# Designing a minibinder for a Holliday junction resolvase

The site on this Actinomycetes Holliday junction resolvase is a largely helical surface where leucine, methionine and alanine sit among glutamine, arginine and histidine. An 80-residue minibinder has to cover the greasy parts while accommodating the polar groups beside them. The structures and outcomes here all come from computation, and none has been tested experimentally.

Target sequence: MPSFQQRKAVGDAHEKRVAEELALRGWDVSPWGQGVLTEAVRVALRGTGSSLRWTPDLVAAKDRQVFLIDCKSRMTSRITQRHAVERAAVMAHLQLAAWTQLPICYVFDNLDVLTPLDVLMLGRTGPQPVAGSGSPYHLVPTRRSLAFDDVFGTTQQLHTPELGAA

Starting binder: MIFRFNFENFSRYMRFEIAQFVKAAKDNGSLSDDIKEKAQILLDFLKSKAKKSKNLSEDELFSAVKEAARLFSSLRREAN

This is the structural model for those sequences.
Amino acid sequence: MPSFQQRKAVGDAHEKRVAEELALRGWDVSPWGQGVLTEAVRVALRGTGSSLRWTPDLVAAKDRQVFLIDCKSRMTSRITQRHAVERAAVMAHLQLAAWTQLPICYVFDNLDVLTPLDVLMLGRTGPQPVAGSGSPYHLVPTRRSLAFDDVFGTTQQLHTPELGAA
Amino acid sequence: MIFRFNFENFSRYMRFEIAQFVKAAKDNGSLSDDIKEKAQILLDFLKSKAKKSKNLSEDELFSAVKEAARLFSSLRREAN
């Protein structure tokens, strides 16, 4: 297993990249939940079992659309070509989407996009992790994912400005 | 979550998703009796489970959510 510091650095880099890709497409992006919590608070939350440990990383807004975005780093097998999302996370995110009435997207390392509902509709339960008492994962073939540009648009430098928009 | 999974809120979310799908099918001219029937089956399932949800275990709540997802997949014709 990579060290805690290495895992944090990889996750922080992916979150930053996702925020930058959204900004290039005209989204206003704010860290939220896990994206603004200190490391000590995140560790403490994991120890409590609270569903707050699953809060997404980013809030992104463009025009009249708002998304909650959870950045999934190192959760894709290049060998099997499947994305993995933990069942507990999926359930917490479905509840959050229902409560906030905002759509939630997972964004993986390659910028593939899935929603929590997509994970349940398209995924299958994977094997229990060898390391012991981990929650089961749901595995979704990468080819079933939405493209980042289909969800969030194309880069602004390629976009013709819309005239007369309010 | 601090509180157990709220199936009634999930049911409201699913009803919105169903409505969006049915509207898209109607707008495309692809709304069929099969789609209407499958949508109603899913809506009835959600209503029945929401009424009983306070008595369901965590595993039973997950199973209900998974079944709702399966029924929605069948509605969208994405099942195998």

The binder meets the site with its N-terminal loop and helices 1 and 3. Each step modifies the best design so far, called the parent.

## Step 1: F72Y

It seems from the prediction that the F72Y variant binds more strongly than the parent. On helix 3, phenylalanine contacts target L117, while tyrosine also reaches target M121, as does binder R76. The slightly longer side chain probably covers this nonpolar patch better. Y72 is carried forward.

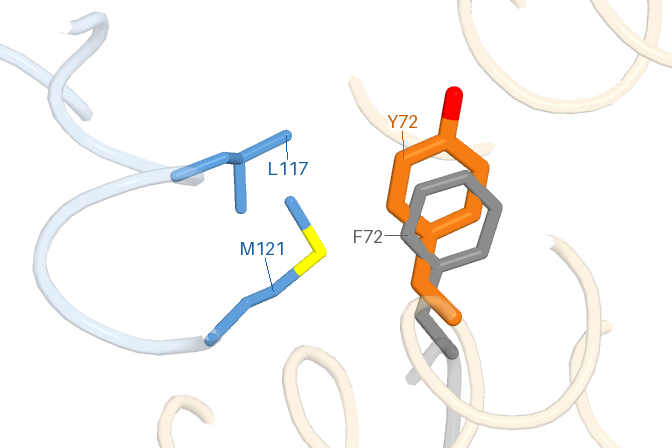
F72Y beside target L117 and M121, with the old side chain gray, the new one orange and target residues blue. Here and below, any dashes link polar atoms that lie close in one sampled model; the text goes by what most predictions agree on, which may be fewer bonds.

## Step 2: R4E

For R4E, the computed verdict is weaker binding. The loop arginine only grazes target Q95, and glutamate makes no lasting contact. Binder F62 gains target L120, but binder K66 loses its hydrogen bond to that residue's backbone and R76 leaves target M121. The local contacts hardly explain the decline. R4 stays.

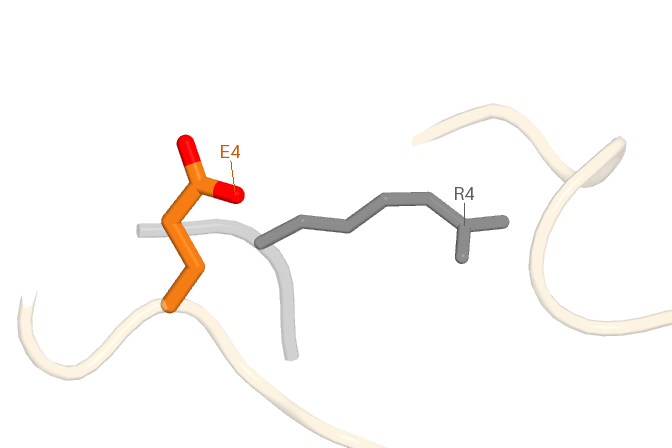
R4E, with no target residue close enough to be drawn.

## Step 3: I2Y and F5H

As a result of I2Y and F5H, predicted affinity falls sharply. In the parent's loop, I2 rests against target S50 and F5 against target M91 and Q95. The variant cannot be placed reliably on the target. Both changes add polarity, but their effects cannot be separated, and both are dropped.

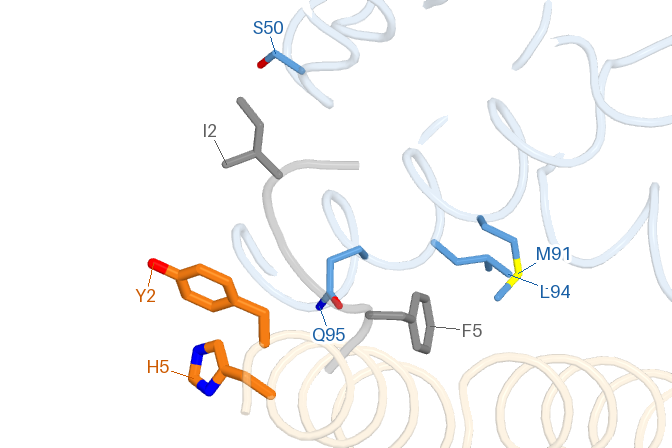
I2Y and F5H laid onto the earlier design's pose, near target S50, M91, L94 and Q95.

## Step 4: I2H and F62Q

The modelled affinity with I2H and F62Q trails the parent's by a wide margin. Histidine leaves target S50 and just brushes target G49. On helix 3, glutamine keeps target M91 and hydrogen-bonds to target R87, but gives up the ring's contact with target H138. Lost aromatic surface may matter, though either change could be responsible. Neither is kept.

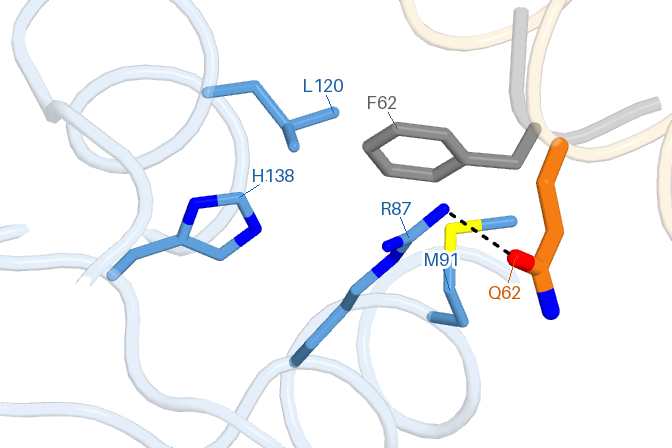
F62Q among target R87, M91, L120 and H138.

## Step 5: V65I and Y72F

The variant with V65I and Y72F is expected to bind less tightly than the parent. Isoleucine touches target M91 just as valine does, while F72 holds neither target L117 nor M121. Binder F10 and A69 also lose target L94 and L120, respectively. Undoing step 1 plausibly contributes, leaving the effect of V65I unclear. The parent stands.

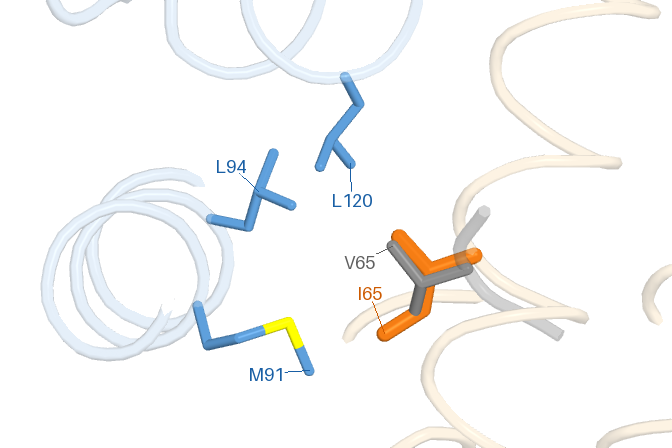
V65I near target M91, L94 and L120.

## Step 6: S73I

The S73I variant appears, in the model, to bind far less strongly. Both side chains touch target M121 from helix 3, but contacts shift elsewhere. Binder F3 gains target M91, A92 and Q95, while binder F10 and M14 lose target L94 and L117. The branched side chain may be too bulky here, displacing the binder. It is discarded.

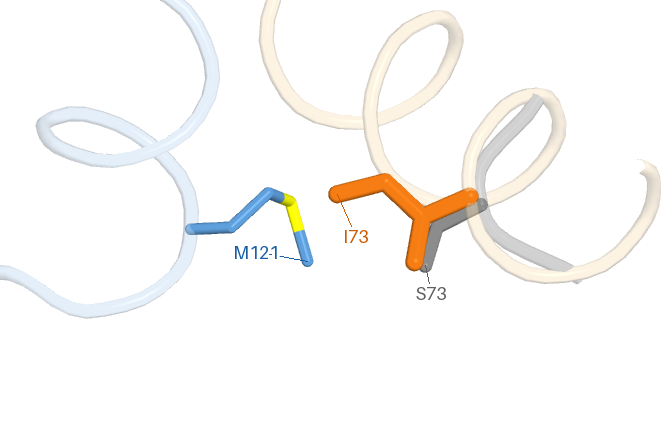
S73I beside target M121, with the old binder laid onto the new pose.

## Step 7: I2E

With I2E, the prediction is weakened binding. Isoleucine lies against target S50, whereas glutamate finds no stable partner, and binder R76 loses target M121. A carboxylate likely prefers water to this small packing contact. I2 remains.

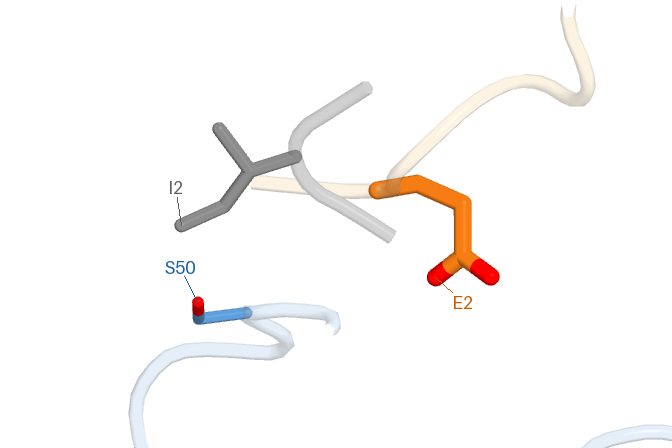
I2E near target S50.

## Step 8: F5Y

F5Y brings a steep drop in computed affinity. Phenylalanine lies against target M91 and Q95, but with tyrosine no dependable binding arrangement emerges. The only addition is a hydroxyl, so this spot may lack room or a hydrogen-bond partner for it. That would also fit the polar histidine in step 3. F5 is retained.

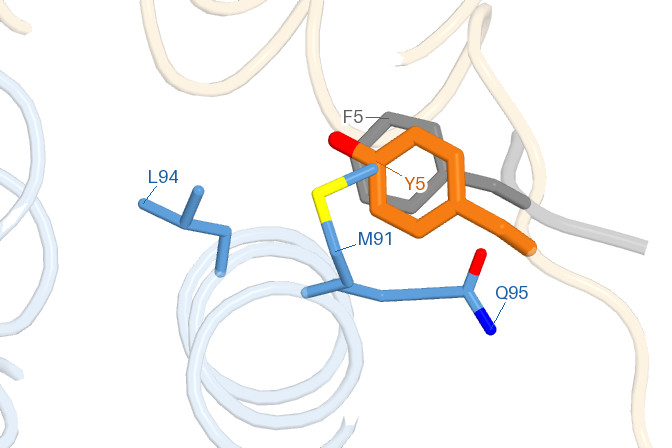
F5Y near target M91, L94 and Q95.

## Step 9: F62Y and S73G

The predicted affinity conferred by F62Y and S73G exceeds the parent's. Tyrosine preserves the packing against target R87 and M91 and hydrogen-bonds to target H138, while glycine scarcely reaches target M121. Binder D59 gains a salt bridge to target R87, although binder K66 and R76 lose their contacts.

A ring with a polar tip plausibly suits the histidine, and a small residue at 73 fits the crowding suspected in step 6. Neither change can be credited alone, and both go forward.

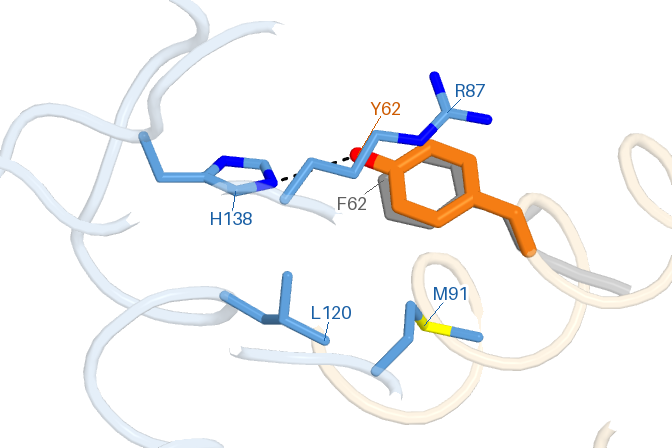
F62Y among target R87, M91, L120 and H138.

## Step 10: N28K and K66L

With N28K and K66L, the binder is predicted to hold the target more tightly. Position 28, on helix 1, makes no consistent contact before or after. On helix 3, an unengaged lysine becomes a leucine nestled against target L120. Binder M1 gains target S51, and the D59 salt bridge disappears. The leucine pairing is the more obvious explanation, though it is not isolated. Both changes are kept.

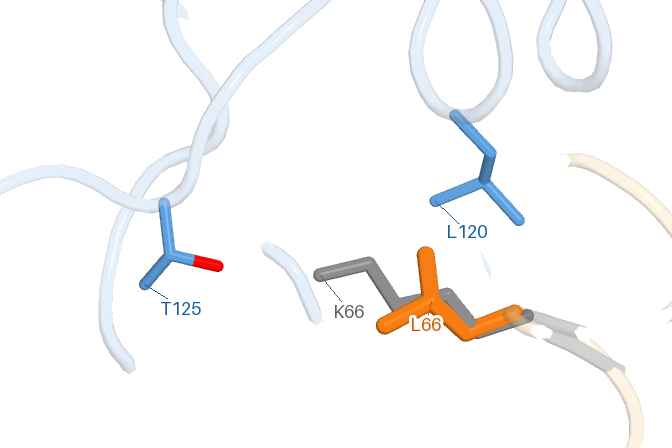
K66L near target L120 and T125.

## Step 11: F10L

The F10L variant seems to bind much less strongly in the calculation. Phenylalanine on helix 1 reaches target L94, while leucine merely skims target A98. Binder N9 loses hydrogen bonds to target Q95 and W99, and binder M1 loses target S51. Leucine is hydrophobic too, so reach and shape are probably what it lacks. The parent is unchanged.

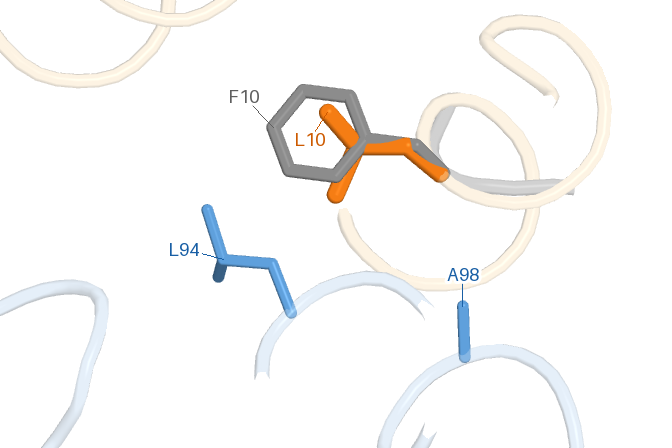
F10L near target L94 and A98.

## Step 12: F5I and Y13G

For F5I with Y13G, computed binding is greatly weakened. Isoleucine retains target M91 but loses target Q95. Glycine removes the helix 1 ring that covers target A97 and A98, and may also destabilize the helix. Binder R76 gains a salt bridge to target D118, evidently too little to compensate. Both changes are set aside.

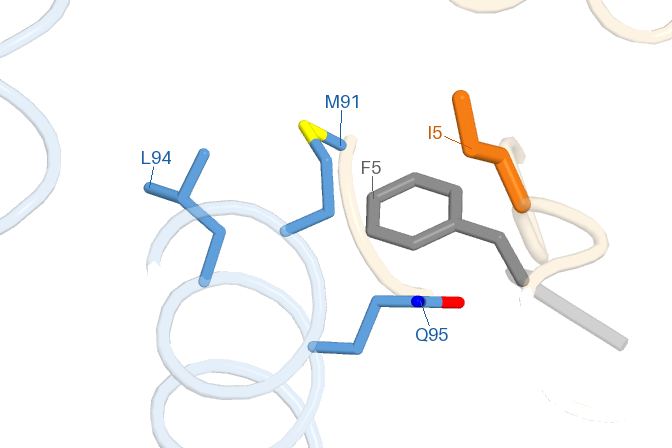
F5I near target M91, L94 and Q95.

## Step 13: N9V

After N9V, predicted affinity holds about level. Asparagine on helix 1 hydrogen-bonds to target Q95 and the backbone of target A98 and W99. Valine keeps only the packing against A98. Those bonds may be worth little more than the ones water would supply. With no clear gain, N9 stays.

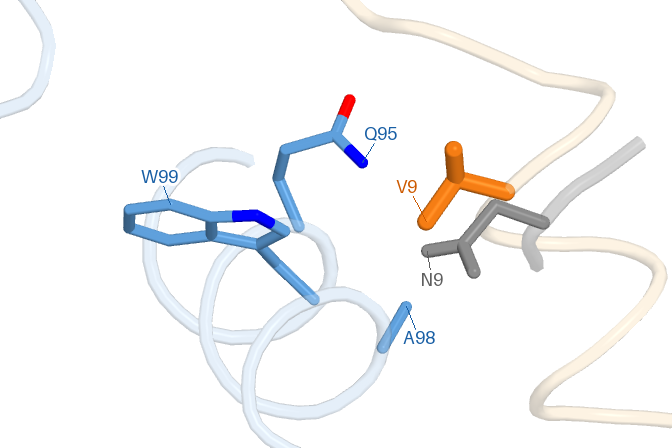
N9V beside target Q95, A98 and W99.

## Step 14: Y13G and V65A

The affinity expected with Y13G and V65A falls far short of the parent's. Glycine abandons target A97 and A98, while alanine still touches target M91. The salt bridge from binder D59 to target R87 returns. As in step 12, the missing Y13 ring is a suspect, but it is not tested alone. Neither change is adopted.

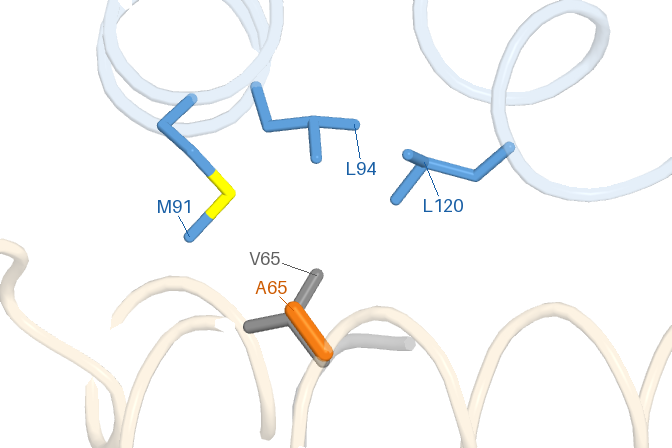
V65A near target M91, L94 and L120.

## Step 15: I2M and F10L

The variant carrying I2M and F10L is modelled as binding far less tightly. Methionine swaps a faint contact with target S50 for packing against target G49. L10 again misses target L94, although binder F5 now reaches it, and binder M14 loses target L117. F10L alone causes a large drop in step 11, and I2M does not rescue it. Both are dropped.

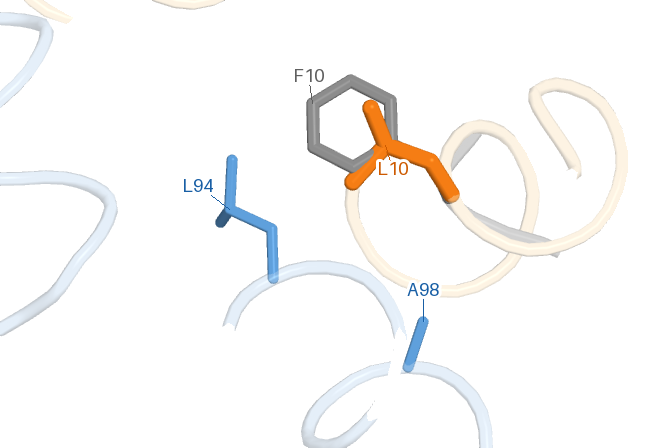
F10L near target L94 and A98.

## Step 16: F5I

It seems that F5I leaves predicted binding far weaker than the parent's. Isoleucine again keeps target M91 and loses target Q95, despite new contacts from binder F3 to target S51 and binder Y13 to target L94. This change could therefore account for step 12 by itself. Together with the histidine and tyrosine variants, it suggests that position 5 needs a flat, nonpolar ring. F5 stays.

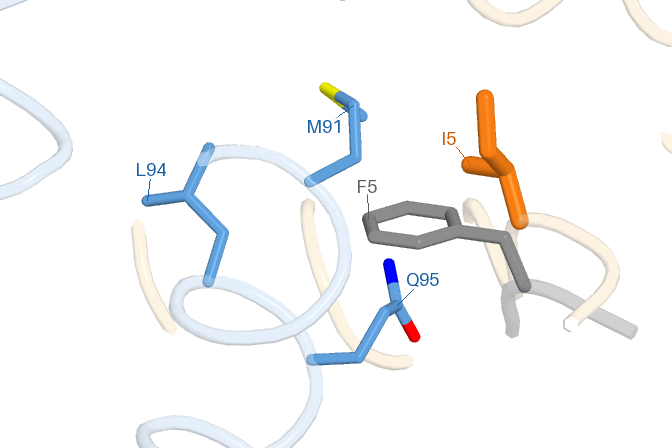
F5I near target M91, L94 and Q95.

## What this target wants

The best design is the one from step 10, carrying N28K, F62Y, K66L, F72Y and S73G. It is predicted to bind far better than the start, with a confidently modelled interface.

Final binder: MIFRFNFENFSRYMRFEIAQFVKAAKDKGSLSDDIKEKAQILLDFLKSKAKKSKNLSEDELYSAVLEAARLYGSLRREAN

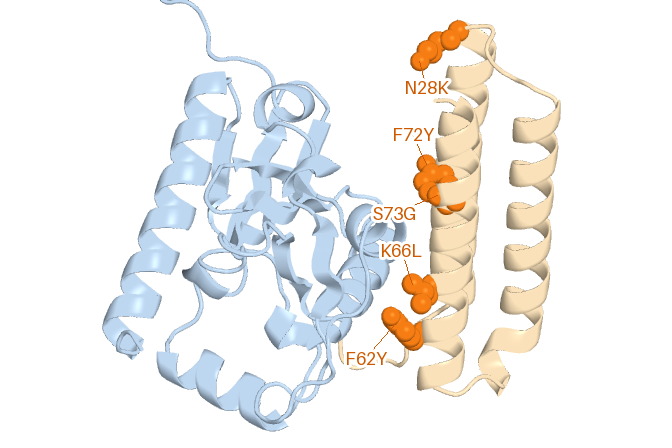
The final complex, with the target pale blue, the binder pale orange and side chains that differ from the start as orange spheres.

The predictions most clearly favor phenylalanine at binder position 5, against target M91 and Q95, and at position 10, against target L94. They also favor tyrosine at 72, spanning target L117 and M121.

Changes made in pairs give more tentative support to Y13 over target A97 and A98, Y62 bonding to target H138, leucine at 66 against target L120, and a small residue at 73. Binder position 9 tolerates valine despite the lost hydrogen bonds.

The predictions argue against a polar ring at binder position 5, the smaller aliphatic replacements tried at 5 and 10, isoleucine at 73, and glutamate at 2 or 4. Overall, they favor well-fitted nonpolar surface, with polar tips only where the target can accommodate them.